Side-chain swaps in a minibinder against an Agaricicola taiwanensis CheW-like protein

The target is the CheW-like domain-containing protein from Agaricicola taiwanensis.

Target sequence: MQSNVFAVFEVNGTSCALRTDEVAEFLPLPRLSRPPSLPRMIAGFLNLAGTAIPVIDMDALLGSSRDALAEPGPYAHLILTRPAAGQKTVALLVKRVSEVISSKEAPQPVSDDKTLNGCVSGIIEIGSRSVHILASERLLLEAERQELAALTAAAQVRLGEWHVTH

Starting binder sequence: HEVVTEDGVEVSLDGDIVTVVTKDGTVSQAVVPQPDTLYRIRLNDDEILYVELEKVDGRLVIIPLAIYPANPKKFKPR

Backbone model:
Amino acid sequence: MQSNVFAVFEVNGTSCALRTDEVAEFLPLPRLSRPPSLPRMIAGFLNLAGTAIPVIDMDALLGSSRDALAEPGPYAHLILTRPAAGQKTVALLVKRVSEVISSKEAPQPVSDDKTLNGCVSGIIEIGSRSVHILASERLLLEAERQELAALTAAAQVRLGEWHVTH
Amino acid sequence: HEVVTEDGVEVSLDGDIVTVVTKDGTVSQAVVPQPDTLYRIRLNDDEILYVELEKVDGRLVIIPLAIYPANPKKFKPR
Repeated sequence: MQSNVFAVFEVNGTSCALRTDEVAEFLPLPRLSRPPSLPRMIAGFLNLAGTAIPVIDMDALLGSSRDALAEPGPYAHLILTRPAAGQKTVALLVKRVSEVISSKEAPQPVSDDKTLNGCVSGIIEIGSRSVHILASERLLLEAERQELAALTAAAQVRLGEWHVTH
Repeated sequence: HEVVTEDGVEVSLDGDIVTVVTKDGTVSQAVVPQPDTLYRIRLNDDEILYVELEKVDGRLVIIPLAIYPANPKKFKPR
């Protein structure tokens, strides 16, 4: 079933987590390709061994427009997601993954489905903190997924200029 | 061109071939086709070295970024 191991990080000062079952990989933050005129939620594109992966700024995705422009710090991580059926993988940029921890308690259900744009699937307590479990398949609206797919395809074509000499 | 990580892993680049030598002397190689690319180099069953290649003055430079556990459940953030 789902594991009780969570990657914990903050989004706009709110403690959030993803189940590690939804995490394919943690990556360090390399230089990203950032063409002009990207939506604010897109930090850029990661070239992962020749594959363009869109990078989503989690603070920008789930916060107000004023909060989205902070530079990544030295502890920034990318969380590469396992795609749900019919979805493509994305990388989530967070300022810091603070811990990866097993929880002994089952998550509490969410009574307000509008918390963090409806992305919260449950709440767990870790120490004195309430930690909001995000469901990665809920992070993007369908229109956002389609726009992201188009932008990623364009980024992939730009990478193709390097493949001619392989 | 050669760098040594803080953990004593030697990473060298010769043409398009990256060679990694761990502290215990294990040697791994990979073909690295392009700059501004993040690559995984599997060091052993448990660890992955992440490197970025950068083009500086027409030459590829190896930038080792991190060694992370292959299993995300074992990830120990800084």

Every structure and every effect on binding described here is predicted by computation, not measured.

Step 1. The binder swap V9L is computed to be neutral, so the starting design remains the incumbent, the best design so far. Neither valine nor the larger leucine keeps up a contact with the target from this spot on strand 2. Binder D36 gains a backbone hydrogen bond to target N47, with no evident benefit.

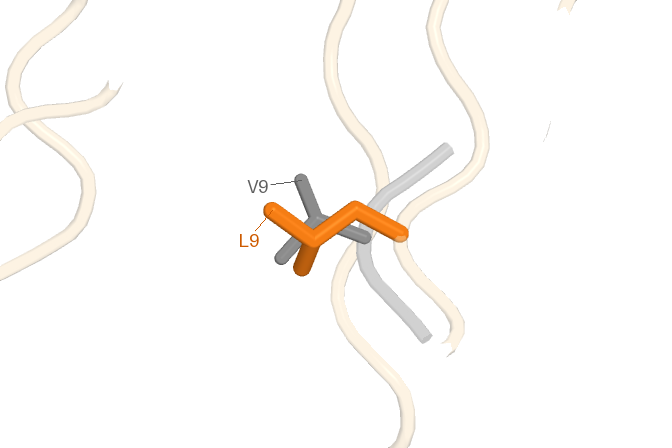
Binder swap V9L, with the old side chain gray and the new one orange; target residues, blue in these close-ups, are too distant to appear here. Throughout, dashed lines are the polar contacts of just the one model drawn; the text counts only contacts that most of the models share.

Step 2. I62V also computes as neutral and is not kept. The swap trims one carbon from a branched side chain on binder strand 7, which does not engage the target in either form.

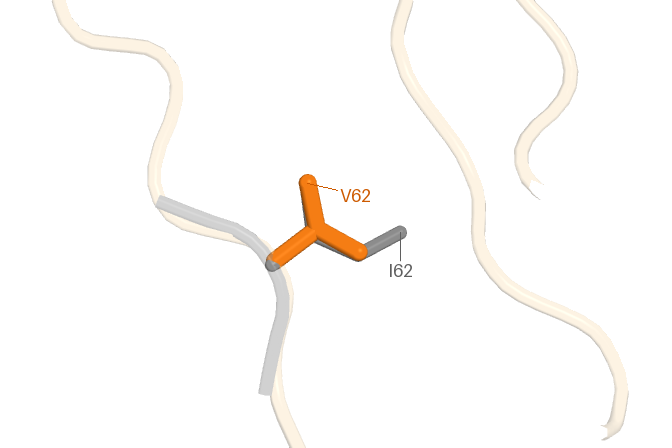
Binder swap I62V, with no target residue near enough to draw.

Step 3. T37L+F75N is computed to be strongly unfavorable. In the incumbent, binder T37 on strand 5 hydrogen-bonds to target N47 and rests against N47 and A49, while the binder's loop residue F75 nestles among target F26, H77, V97 and V100. The variant cannot be placed reliably on the target, so its new contacts are unknown. Leucine lacks threonine's hydroxyl, and asparagine is a small, polar substitute for a ring in a mostly hydrophobic patch. Either change, or both, could be responsible.

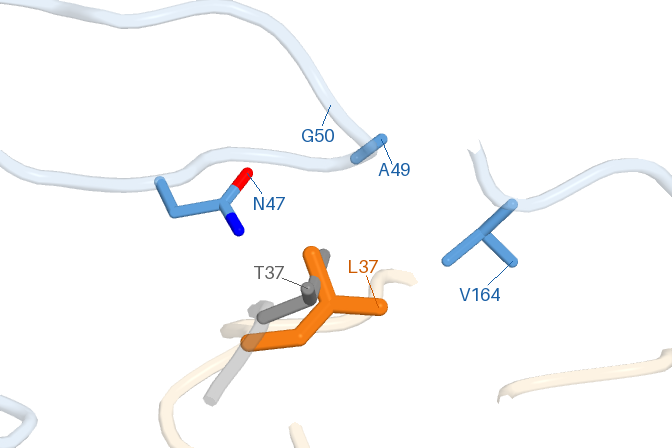
Binder swap T37L beside target N47, A49, G50 and V164.

Step 4. For H1N the computed effect is neutral, and the incumbent stays. The binder's first residue has no lasting target contact before or after. Elsewhere, binder Q34 stops packing against target W162 and binder E52 against target R31, apparently at little cost.

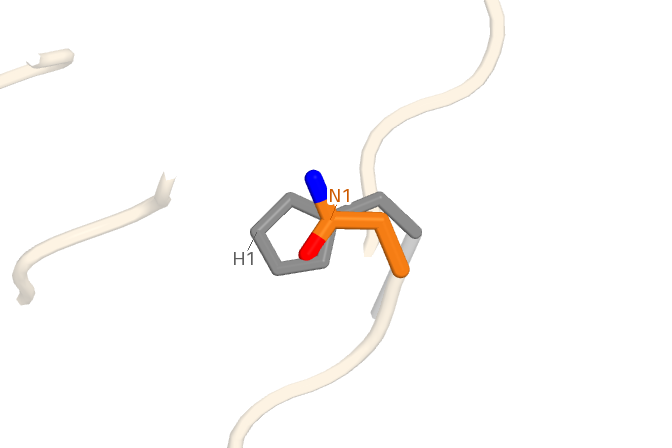
Binder swap H1N, with the target out of range.

Step 5. D14E+K55L makes no appreciable computed difference and is dropped. Binder position 14, on strand 2, stays off the interface with either acid. On strand 6, binder K55 only grazes target W162 and leucine holds no contact, so there seems to be little to lose.

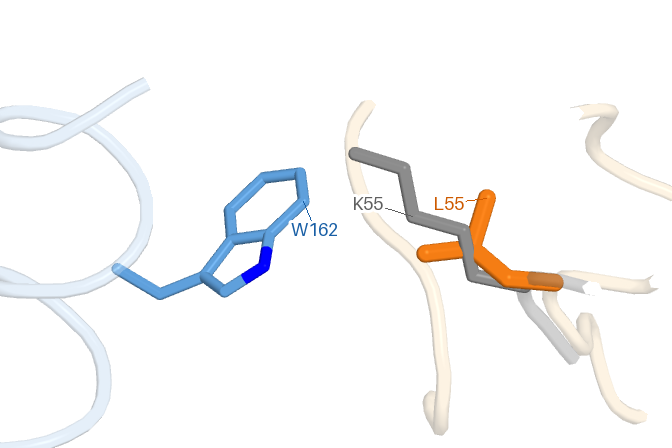
Binder swap K55L near target W162.

Step 6. A30L is computed to be favorable and gives a new incumbent. Neither alanine nor leucine at this strand 4 position has a steady target partner. Elsewhere, binder Q34 gains a hydrogen bond to target N47 and binder D36 a salt bridge to target R31, while binder E52 loses its packing against that arginine. The larger hydrophobic side chain may adjust the binder's own packing and so reposition the nearby interface segment, but that is an inference.

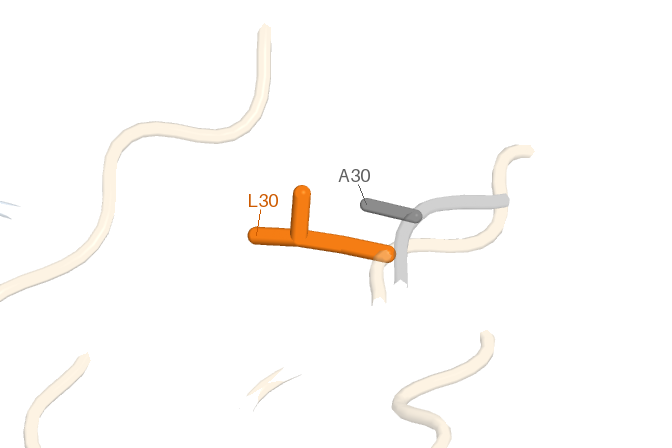
Binder swap A30L, with no target residue close enough to show.

Step 7. H1N, now on the A30L background, is again computed to be neutral. Neither histidine nor asparagine engages the target from the binder's N-terminus, and histidine stays.

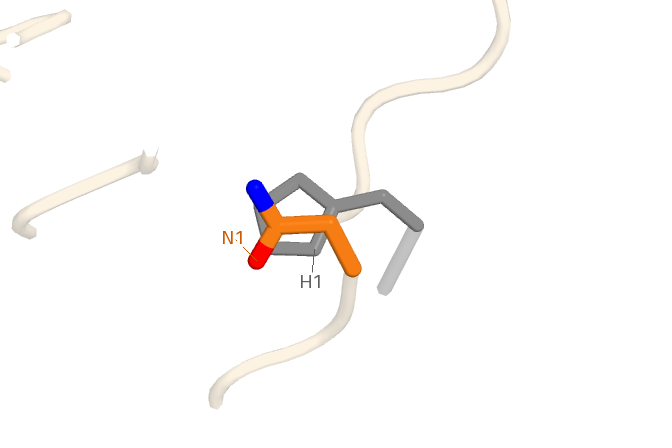
Binder swap H1N, with no target residue in view.

Step 8. With V32N the computed change is favorable, and the swap joins A30L in the incumbent. Valine in this binder loop has no persistent target contact, whereas asparagine just brushes target H163. The hydrogen bond from binder Q34 to target N47 disappears, so it seems dispensable. A polar amide may suit this loop better than a branched hydrocarbon, but so faint a contact does not explain the gain.

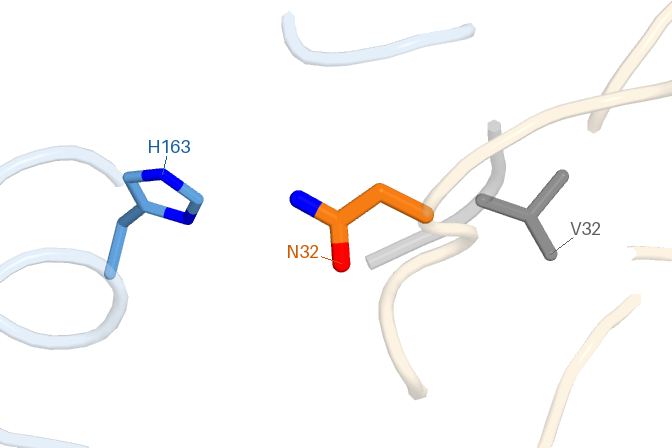
Binder swap V32N near target H163.

Step 9. K23E comes out neutral in the computation and is not adopted. It reverses a charge in a binder loop, but neither lysine nor glutamate finds a partner on the target.

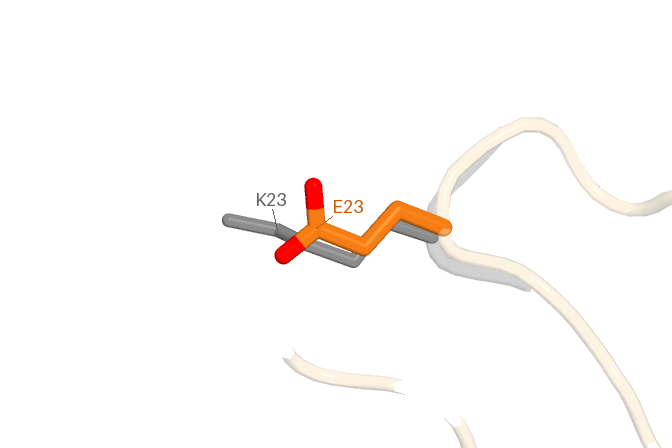
Binder swap K23E, too far from the target for any of its residues to be drawn.

Step 10. Y50I+K73W is computed to be neutral overall, leaving the incumbent in place. On binder strand 6, isoleucine preserves the tyrosine's contacts with target L27 and P28 but gives up the hydrogen bond and packing with target E25. At binder loop position 73, tryptophan touches target Q2 and V5 where lysine touches V5 and T20. Binder Y68 gains packing and a hydrogen bond with target H77, and binder Q34 reaches target H163. Meanwhile binder L65, A66 and F75 lose touch with target P30, P28 and H77, respectively. Gains and losses may cancel, so neither swap is shown to be harmless alone.

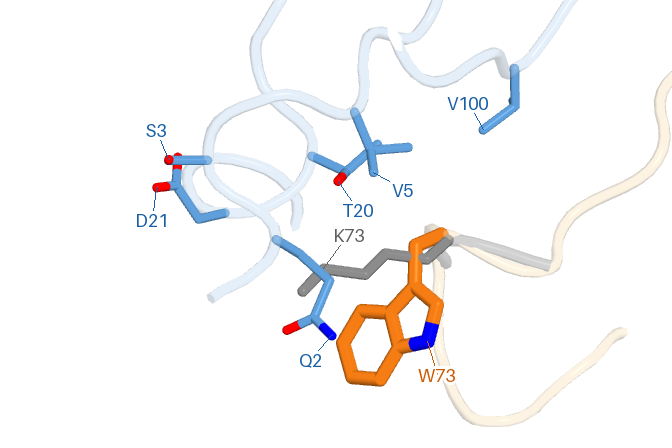
Binder swap K73W among target Q2, S3, V5, T20, D21 and V100.

Step 11. E52L+L65W is computed to be unfavorable and is discarded. Leucine at binder position 52, on strand 6, still lies against target P30 but cannot make glutamate's hydrogen bond to the backbone of target R31. On strand 7, binder L65 spans target P28 and P30, whereas tryptophan reaches only P28. Binder L38, Y50 and A66 also lose packing with target P30, E25 and P28, respectively, although binder Y68 gains packing and a hydrogen bond with target H77. The missing backbone bond, or a bulky ring fitting poorly over the prolines, could account for the result.

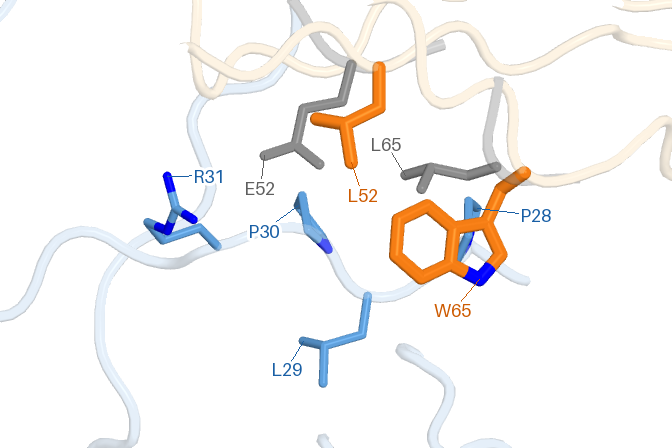
Binder swaps E52L+L65W along target P28, L29, P30 and R31.

Step 12. The computed outcome of R59E is neutral, so arginine stays. This charge reversal lies on binder strand 7, but at a position where neither side chain engages the target.

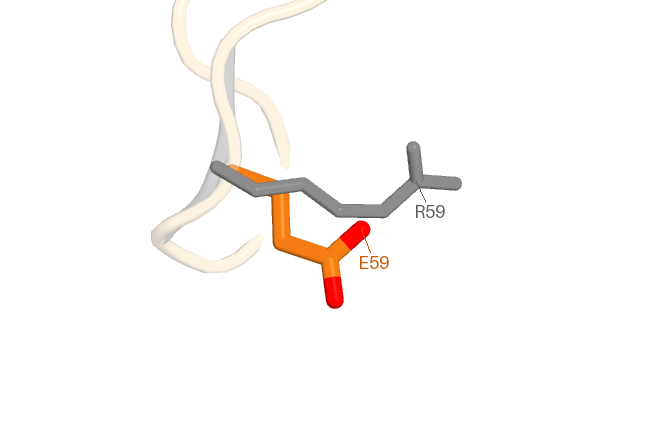
Binder swap R59E, without any target residue nearby.

Step 13. D14E, this time alone, is computed to be neutral and is left behind. Lengthening the acidic side chain on binder strand 2 by one methylene leaves it, as before, without a target partner.

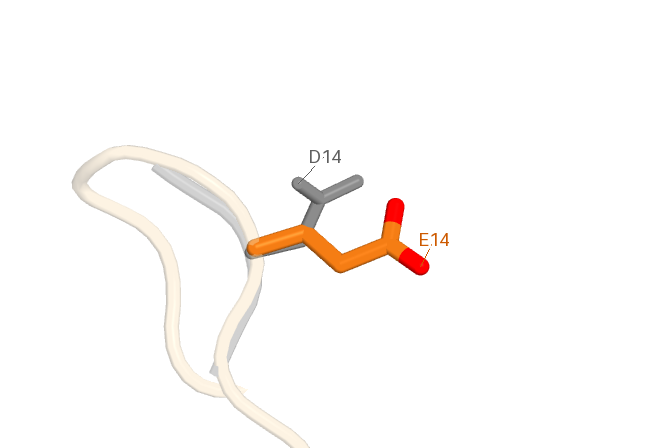
Binder swap D14E, with the target beyond drawing distance.

Step 14. K74E leaves the computed result essentially unchanged, and the incumbent stands. Its binder loop neighbors K73 and F75 both touch the target, yet position 74 has no stable contact with either charge. Being adjacent in sequence does not put a side chain in the interface.

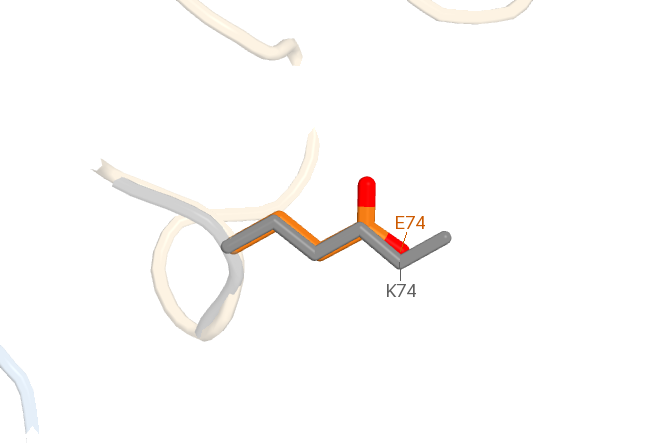
Binder swap K74E, with no target residue close enough to include.

Step 15. Y39E+I62V is computed to be favorable, and both swaps enter the incumbent. On binder strand 5, glutamate leans on target A49 just as tyrosine does, while binder position 62 remains off the interface. I62V alone is neutral in step 2, which points toward Y39E, though that comparison uses an earlier background. The unchanged contacts offer no explanation. Possibly a small alanine partner leaves much of an aromatic ring exposed, making a well-solvated acid a better fit.

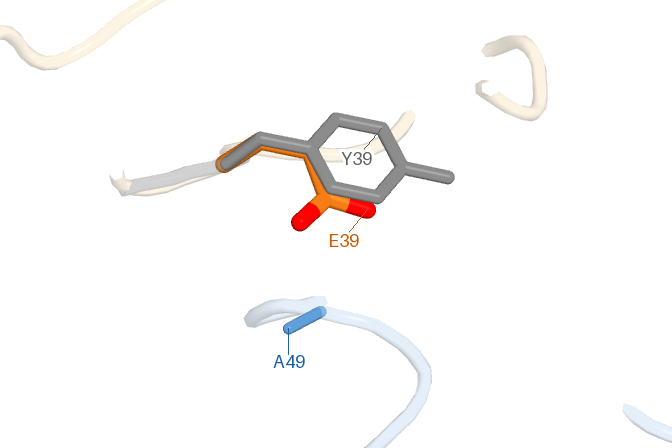
Binder swap Y39E next to target A49.

Step 16. For E39G+Y68F the computed effect is unfavorable, and neither swap is kept. Glycine loses the contact with target A49, and neighboring binder L38 loses its backbone-to-backbone hydrogen bond to the same residue. Binder R40 and Y50 also stop packing against target L48 and E25, respectively. On strand 7, phenylalanine retains the tyrosine's contacts with target F26, L27 and P28 and adds target H77. Flexible glycine loosening the strand pairing is a plausible cause, but the loss of the tyrosine hydroxyl is not tested separately.

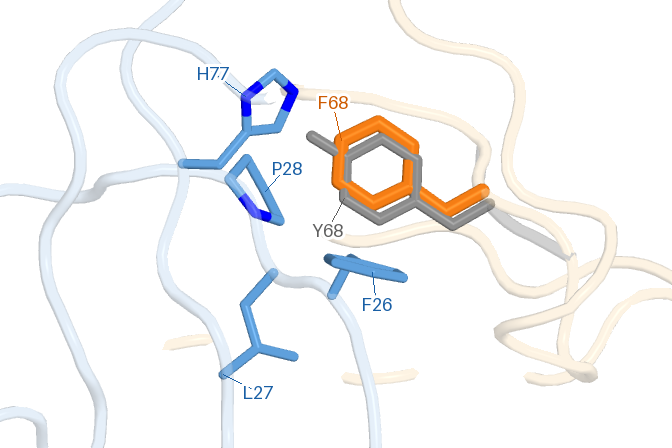
Binder swap Y68F against target F26, L27, P28 and H77.

Step 17. E39R+P77I computes as unfavorable, so the incumbent holds. Arginine keeps the contact with target A49 while reversing the charge. In the binder's terminal loop, P77 lies along target V97, S98 and E99, whereas isoleucine meets target R96 and S98. Binder K73 also picks up target T20. Losing proline's rigidity may unsettle the tail, or a positive charge may suit binder position 39 less well; the pair cannot distinguish these.

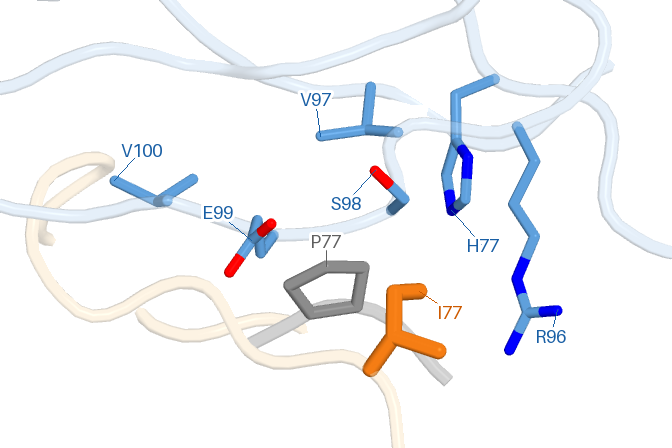
Binder swap P77I with target H77 and R96 through V100.

Step 18. K73M is computed to be neutral and is not carried forward. Methionine rests on target V5 as lysine does, suggesting that this binder loop contact relies on the nonpolar stretch of the side chain more than on its charge.

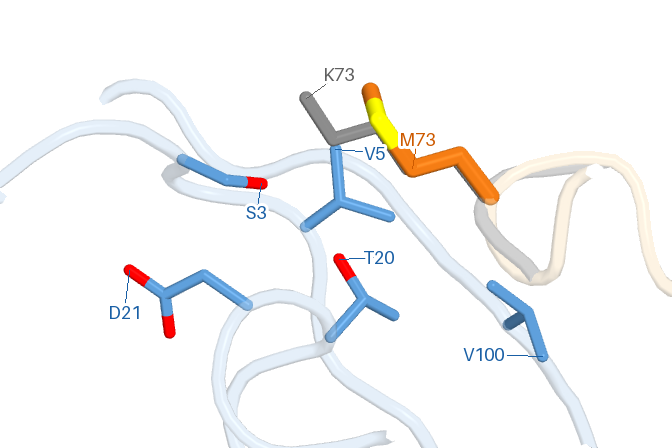
Binder swap K73M near target S3, V5, T20, D21 and V100.

The best design overall is the incumbent from step 15, carrying A30L+V32N+Y39E+I62V. It is computed to be far more favorable than the start, and its interface is predicted with confidence.

Final binder sequence: HEVVTEDGVEVSLDGDIVTVVTKDGTVSQLVNPQPDTLERIRLNDDEILYVELEKVDGRLVVIPLAIYPANPKKFKPR

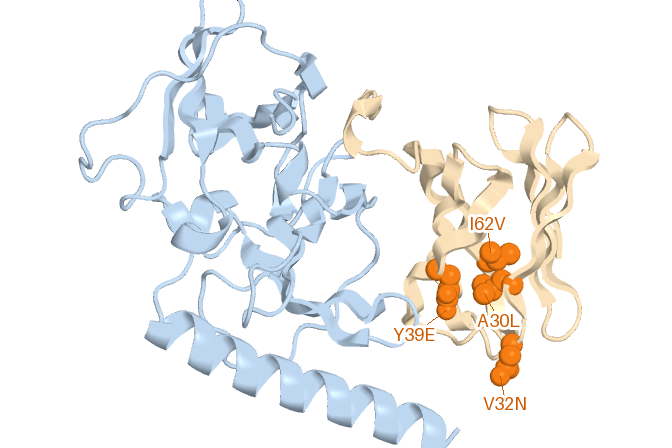
The whole final complex, with the target pale blue, the binder pale orange and the side chains that differ from the start as orange spheres.

So what does this target want? The predictions favor a binder strand paired with the target's N47 to A49 segment. Binder D36 and L38 supply backbone hydrogen bonds, T37 adds a hydrogen bond to target N47, and the hydrophobic L38 side chain sits among target L27, P30, L46 and L48. At binder position 39, the design with glutamate fares better than those with tyrosine, glycine or arginine, although each comparison includes a second swap.

Over target F26 to P30, the favored design lays aromatic Y50 and Y68 and the smaller aliphatic L65 and A66. Polar partners flank that patch: binder R40 and Y50 meet target E25, and binder E52 and E54 meet the backbone and charge of target R31. The binder's tail offers aromatic F75 to the patch around target F26 and V97, and rigid P77 to target V97 through E99, while binder Q34 and P35 cover target W162. At the margins, the predictions favor leucine at binder position 30 and asparagine at 32, and accept lysine or methionine at 73.

The changes to avoid are known only as pairs: T37L+F75N above all, then E52L+L65W, E39G+Y68F and E39R+P77I. Taken together, they suggest preserving hydrogen-bonding groups, the tail's aromatic ring and backbone stiffness, and being wary of extra bulk over the target's prolines. Reversing charges away from the interface, at binder positions 23, 59 or 74, brings no predicted gain in binding.